# Tuning a nanobody against a nuclear transport factor 2 family protein

The target is a nuclear transport factor 2 family protein from Hyphomicrobiales, possibly a single domain of it.

Target sequence: MAKMDMDGLWMVERAFWLDGVEAYEANLHDEAVMVFPGLGILDREAIIDSIRHAPRWTQLEMSDQRAITAGTTAVLAYAAEGRREGAEPYRARCISTYVKRPEGWRMISHQQTPV

Starting nanobody: QVQLVESGGGLVQAGDSLRLSCAASGRTSGRYPMGWFRQALGKEREFVAVISWKGDNTYYTDSVKGRFTISRDNAKNTVYLQMNSLKPEDTAVYYCARIYLRMGFDVTSPDDVEYWGQGTQVTVSS

Co-folded model of the target and the binder:
């Protein structure tokens, strides 16, 4: 049960990188925040508006994955390497926090530290 | 569908100031970061500055920190670059950029630029 929930959360984390705005609309908590390098803290509305037309990452490698659960809270930490056609890879260490809602898990925060 | 038009470039002497403007027209809805890049003759286009949609977060390349200030007026769909204490090495074509925001983006990379302006020349004589 707990292991299957964690595998599902890793799939959702990948979807935030690889899928379109629909993944954000489905999986972001109403009060979610993200911290991006050089842009500070964005709330859900700003995240969704900005992502809506963004091109997809074509590849994502995740490594050094750690997952911690505490009741209805789960934290994913990992190293990411994202690739897009014609560009140098993007590398960062990332952390995401999910909370369990009646309708399912929702991401409430995300942060990246570029390497 | 979106057009970005820079203005305010010109020829100045070292130590002078210039203010660049970038007016956006067309389909300007949405909350996008905006930035400035520059390209000196014979060099690759490089990041200068970026500003968040709300204007509350800015980031600069090291060589312009303390001298350049990026700002925006969302009611006018306009982004500005105030350039103080100009140096000959600031000579370049300056490009306005509208930037995609996505999970895992590099704010300094031209690969995250959705729309470029046509550029405005800034020349700083010694």
């Amino acid at each position: 049960m707990a292991k299957m929930d964690m595998d599902g959360l890793w799939m959702v984390e990948r979807a935030f990188w690889l899928d379109g705005v629909e993944a954000y609309e489905a999986n972001l908590h109403d009060e979610a925040v993200m911290v991006f390098p050089g842009l500070g803290i964005l709330d859900r509305e700003a995240i969704i508006d900005s992502i809506r037309h963004a091109p997809r990452w074509t590849q994502l490698e995740m490594s050094d994955q750690r997952a911690i659960t505490a009741g209805t809270t789960a934290v994913l930490a990992y190293a990411a390497e994202g690739r897009r056609e014609g560009a140098e890879p993007y590398r960062a260490r990332c952390i995401s926090t999910y909370v369990k809602r009646p309708e399912g898990w929702r991401m409430i925060s995300h942060q990246q530290t570029p390497v | 569908q979106v057009q970005l038009v820079e203005s305010g470039g010109g020829l100045v002497q070292a130590g002078d100031s210039l203010r660049l403007s970038c007016a956006a027209s067309g389909r300007t809805s949405g909350r996008y970061p905006m930035g400035w890049f520059r390209q000196a003759l014979g060099k690759e286009r490089e990041f200068v500055a970026v500003i968040s949609w709300k204007g509350d977060n800015t980031y600069y390349t090291d060589s312009v920190k303390g001298r350049f200030t990026i700002s925006r007026d969302n009611a006018k769909n306009t982004v500005y670059l105030q350039m103080n204490s100009l140096k000959p090495e600031d000579t370049a074509v300056y490009y306005c950029a509208r930037i995609y925001l996505r999970m895992g983006f590099d704010v300094t990379s031209p690969d995250d630029v959705e729309y470029w302006g046509q550029g405005t020349q800034v020349t700083v004589s010694s």

The site combines a hydrophobic patch (target F16, W17, F36, L39 and L42), an acid-bearing helix (E45 and D49) and a loop running from A54 to W57. The nanobody reaches it with all three CDRs, chiefly CDR3. Numbering is sequential along each chain, not by an antibody scheme.

All structures and outcomes here are computed, not measured. Each candidate is built from and compared with the best design so far, the incumbent.

## Candidate 1: R102M

With R102M in CDR3, the nanobody is predicted to bind more weakly. The arginine lies against target P55 and W57 and hydrogen-bonds to the P55 backbone, despite the like charge of target R84 nearby. Methionine removes that repulsion but cannot donate the bond. No reliable binding mode emerges, so the cause is uncertain.

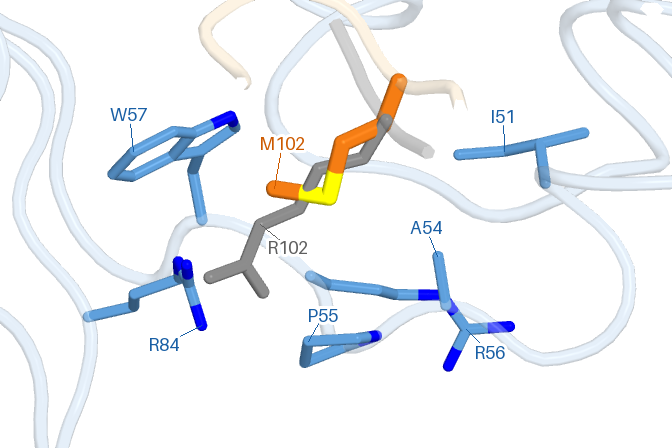
R102M near target P55, W57 and R84, with the old side chain gray, the new one orange and target residues blue. Throughout, dashed lines are the polar contacts of just the one model drawn; the discussion ignores those that don't recur across predictions.

## Candidate 2: R31N and R102I

This pair is expected to give a weaker binder. R31 in CDR1 forms salt bridges with target E45 and D49, which neutral asparagine cannot replace, while isoleucine lacks the hydrogen-bonding group of R102. Either loss could matter, and the modelled complex is too uncertain to tell.

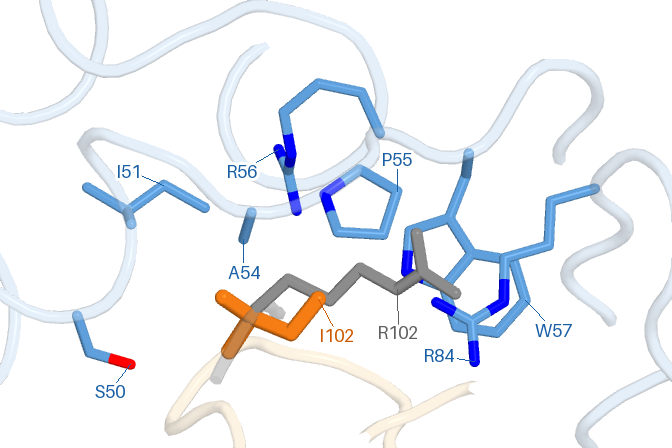
R102I beside target I51, P55, W57 and R84.

## Candidate 3: Y100F and L101R

Weaker binding is predicted for these CDR3 mutations. Y100 rests on target H53, A54 and P55, and L101 on F36, L42 and S50. Phenylalanine keeps the ring, whereas arginine brings charge to a largely nonpolar surface. That is a plausible liability, though no dependable structure supports it.

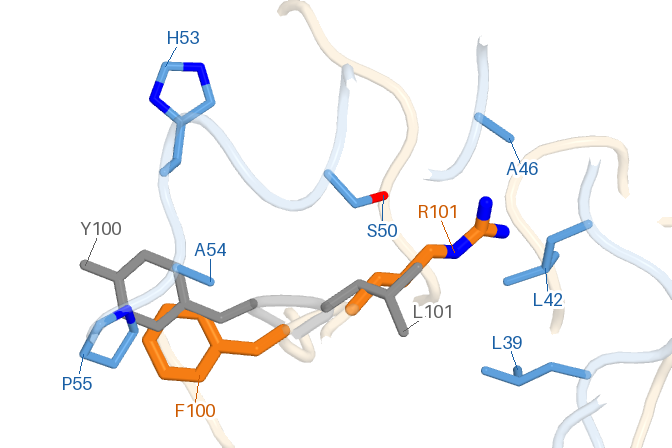
Y100F and L101R among target L42, S50, H53 and P55.

## Candidate 4: L101M and R102Y

The candidate carrying L101M and R102Y is expected to be a weaker binder. Methionine offers target F36 and L42 a more flexible side chain, and tyrosine puts a rigid ring where arginine met P55 and W57. Shape may be at fault, but the new contacts cannot be assigned with confidence.

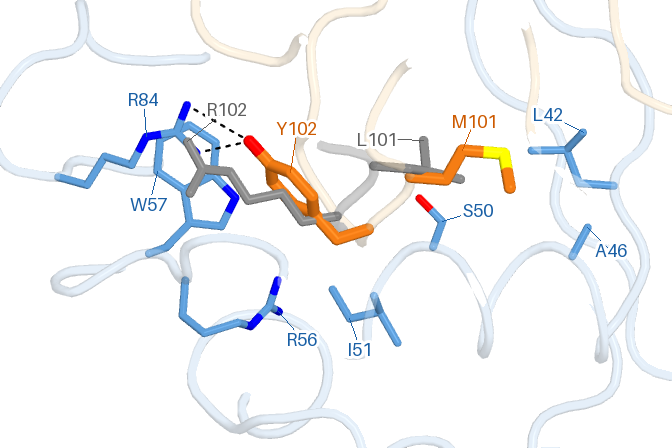
L101M and R102Y near target L42, S50, W57 and R84.

## Candidate 5: R102M and G104A

Together, these mutations are predicted to weaken binding. Binder G104 only grazes target W17, F36, W57, Y90 and Q112, and alanine adds a methyl group while restricting the backbone. The placement is again unreliable. Since R102M alone also fares worse, the effect of alanine is unresolved.

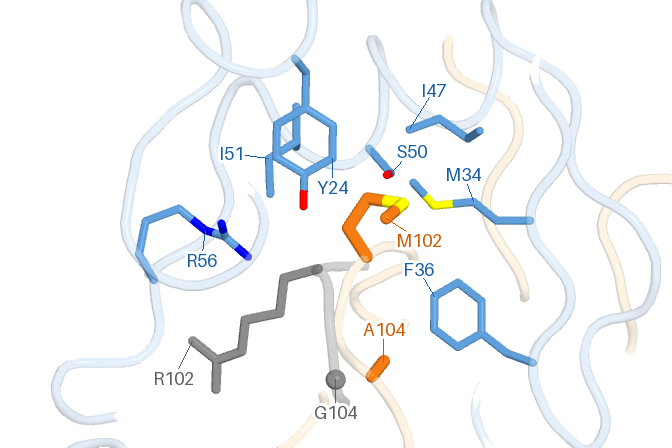
R102M and G104A with target Y24, M34, F36 and I51.

## Candidate 6: D106Q

D106Q in CDR3 is expected to make a weaker binder. The aspartate sits against target Y90, and glutamine is longer and uncharged. Either difference could disturb the fit, but no trustworthy complex shows how. The starting design remains the incumbent.

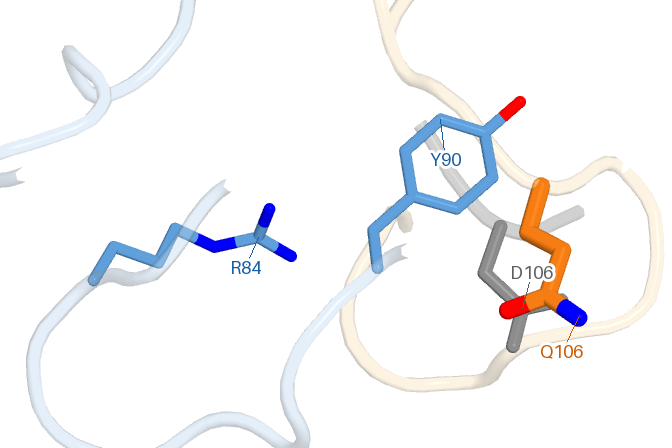
D106Q near target R84 and Y90.

## Candidate 7: Y32H and Y100W

Predicted binding is essentially unchanged by this pair. In CDR1, Y32 brushes target S50 and H53, and histidine brushes only S50. Tryptophan covers the same target H53, A54 and P55 as Y100, so the larger ring seems to add little. Although the binder's F105 backbone gains a hydrogen bond to target Y90, the incumbent stays.

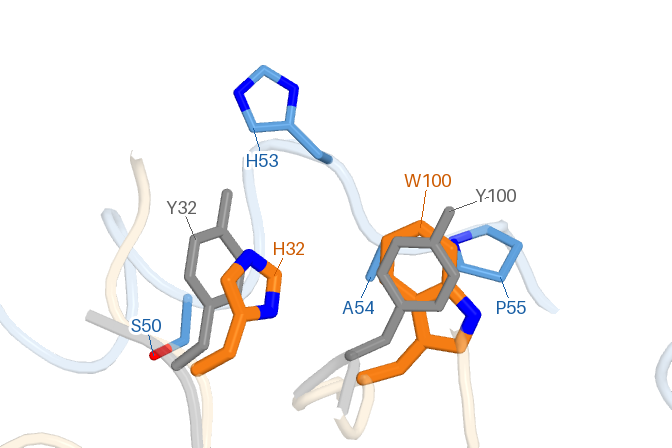
Y32H and Y100W beside target S50, H53, A54 and P55.

## Candidate 8: S52N, L101V and R102M

This triple mutant is predicted to bind much more tightly and becomes the incumbent. In CDR2, N52 hydrogen-bonds to the backbone of target L39, which serine scarcely reached. V101 preserves the leucine's packing and adds a backbone hydrogen bond to target S50. M102 lies along target A54, P55 and W57, with no charge to oppose R84.

CDR1 also adjusts: R31 trades its salt bridge with target D49 for a backbone hydrogen bond, and Y32 bonds to the D49 backbone. Because R102M alone is unfavorable, the gain appears to need one or both of its companions, but no single mutation can be credited.

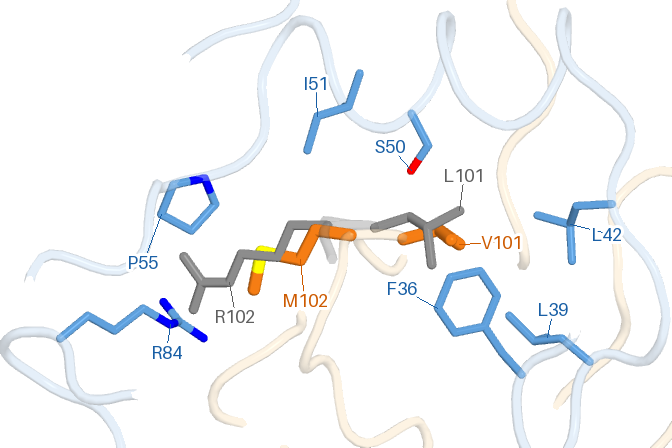
L101V and R102M among target F36, L42, S50, P55 and R84.

## Candidate 9: Y100V

Y100V leaves the expected binding about the same. Valine retains contact with target A54 but gives up H53 and P55, while neighboring V101 shifts its packing from target S50 to L39. An aromatic ring seems dispensable here. The incumbent is retained.

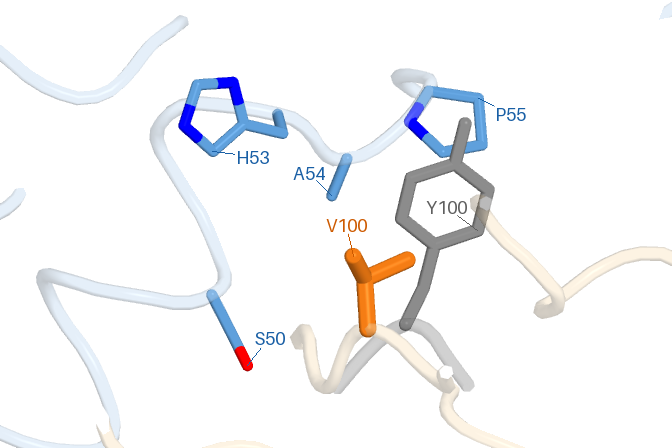
Y100V near target S50, H53, A54 and P55.

## Candidate 10: V101N

A much weaker binder is expected from V101N. Valine fits against target F36, L42 and S50, whereas the asparagine variant has no convincing placement. A polar amide is probably costly to bury against this mostly hydrophobic surface.

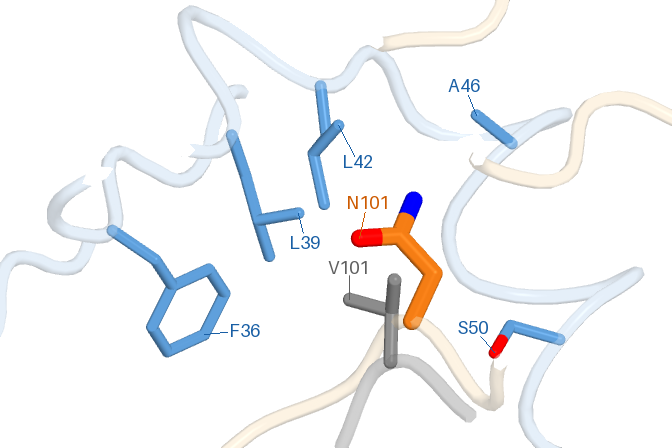
V101N with target F36, L39, L42 and S50.

## Candidate 11: G30A and N57S

With these mutations, the nanobody is predicted to bind more weakly. The faint contact of G30 in CDR1 with target D49 disappears. In CDR2, serine hydrogen-bonds to the target L39 backbone but loses the asparagine's packing on L39 and G40. Binder R31 also loses its backbone bond to target D49. These losses may outweigh the new bond, though neither mutation is isolated.

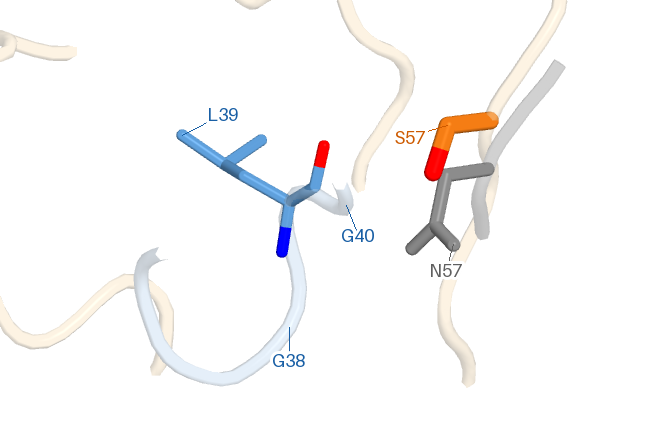
N57S beside target G38, L39 and G40.

## Candidate 12: Y100V and T108D

Tighter binding is predicted for this CDR3 pair, which becomes the incumbent. V100 contacts target S50 and A54 in place of the tyrosine's H53, A54 and P55. The binder's F105 backbone gains hydrogen bonds to target Y90 and Q112.

Y100V alone made little difference, which points to T108D, at least alongside valine. Yet neither threonine nor aspartate touches the target consistently, so any benefit is presumably indirect, perhaps through loop shape or charge.

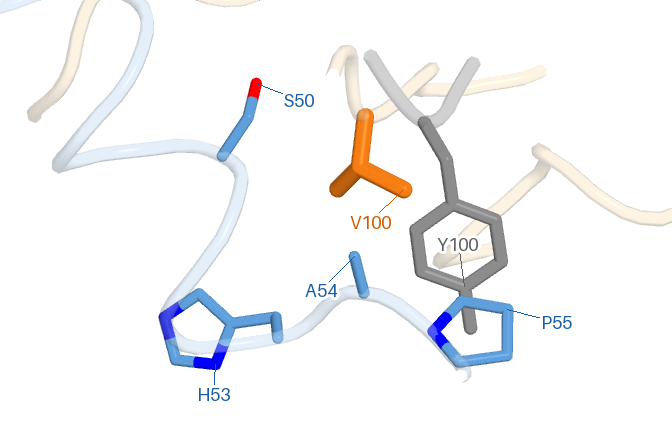
Y100V with target S50, H53, A54 and P55.

## Candidate 13: D112N

D112N in CDR3 is expected to give a stronger binder and is carried forward. The aspartate's salt bridge with target R84 disappears, and asparagine finds no lasting partner. Elsewhere, binder Y32 gains packing on target S50 and a hydrogen bond to H53, and M102 regains target P55, while M103 loses target Y24 and M34. The local contacts do not explain the gain, which may reflect a resettling of the loops.

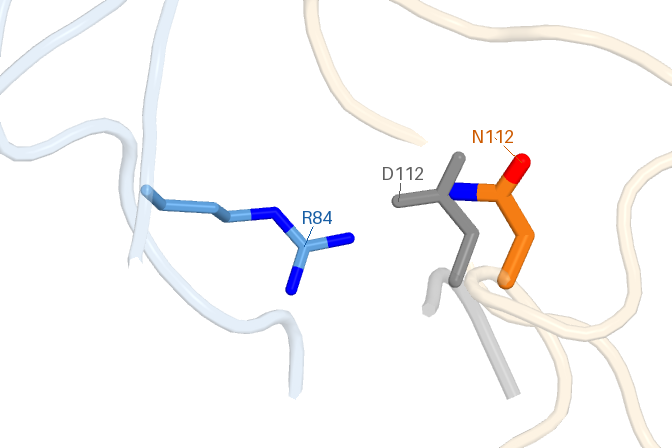
D112N near target R84.

## Candidate 14: K54E, Y59L and V100I

This combination is predicted to bind far more weakly. In CDR2, K54E reverses a charge near target D43, and L59 keeps the tyrosine's contact with target G38. I100 reaches target P55 in place of S50. CDR1 loses the bond from R31 to target D49 and the hold of Y32 on H53. Acid repulsion or a displaced CDR1 could contribute, but the mutations cannot be separated.

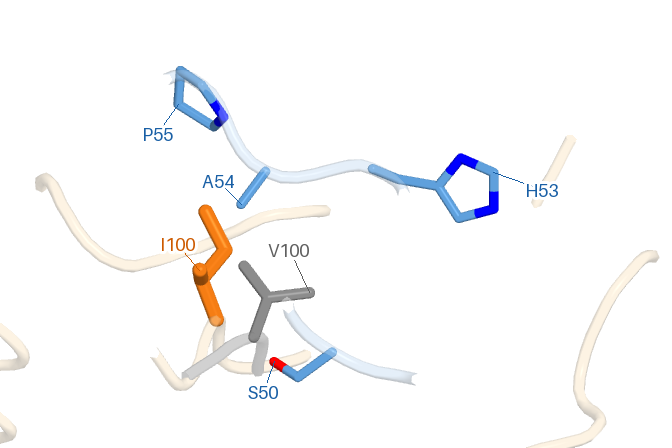
V100I beside target S50, H53, A54 and P55.

## Candidate 15: R31N, V101T and M102L

These mutations are expected to produce a much weaker binder. N31 hydrogen-bonds to target D49 but forfeits the E45 salt bridge. T101 adds a hydrogen bond to target S50 while losing F36 and L39, and L102 exchanges target A54 and P55 for I51. Binder Y32 also releases target H53. The new polar contacts apparently cannot repay the combined losses.

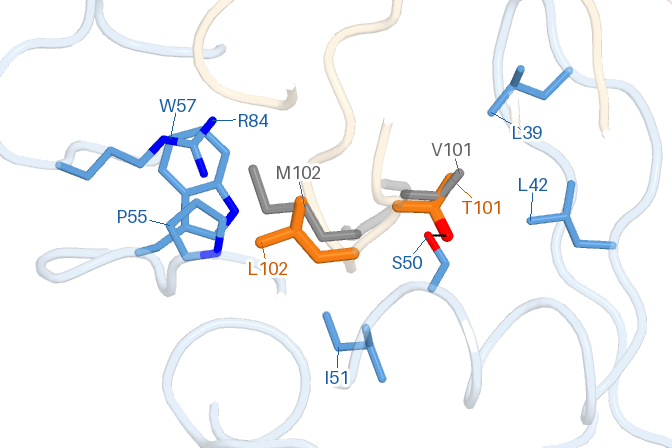
V101T and M102L among target L39, L42, S50, P55 and W57.

## What this target wants from a binder

The best design is candidate 13, carrying S52N, Y100V, L101V, R102M, T108D and D112N. It has a confidently modelled interface and is predicted to bind much more tightly than the starting nanobody.

Final nanobody: QVQLVESGGGLVQAGDSLRLSCAASGRTSGRYPMGWFRQALGKEREFVAVINWKGDNTYYTDSVKGRFTISRDNAKNTVYLQMNSLKPEDTAVYYCARIVVMMGFDVDSPDNVEYWGQGTQVTVSS

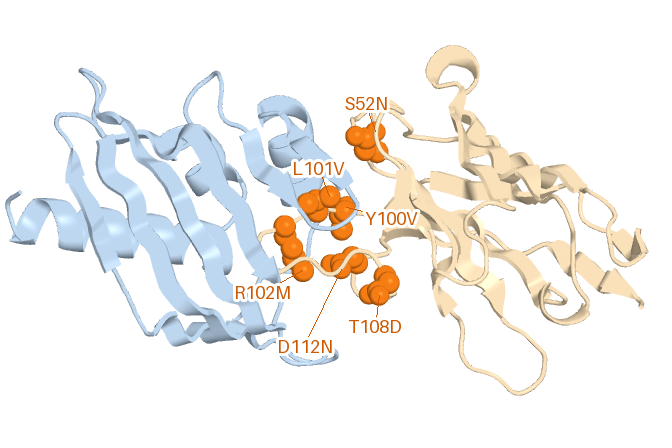
The final complex, with the target pale blue, the binder pale orange and side chains that differ from the start as orange spheres.

The predictions favor a hydrophobic CDR3 core. Compact, nonpolar V101 meets target F36, L39 and L42, and flexible M102 follows target A54, P55 and W57, although methionine is favored only in combination. M103 covers target F16 and W17, and F105 and V107 share target L39, but these positions were never varied. Position 100 accepts either a ring or valine.

Around this core, the favored design keeps positive R31 at target E45, Y32 at D49 and H53, and the amides of N52 and N57 along the target's L39 and G40 backbone. In CDR3 it retains G104 and D106, with aspartate at 108 and neutral asparagine at 112.

The clearest thing to avoid is a polar side chain at binder position 101. D106Q is also disfavored in the starting design, as are combinations that remove R31 or loosen CDR1 from the target helix. An extra hydrogen bond or salt bridge does not by itself ensure tighter predicted binding.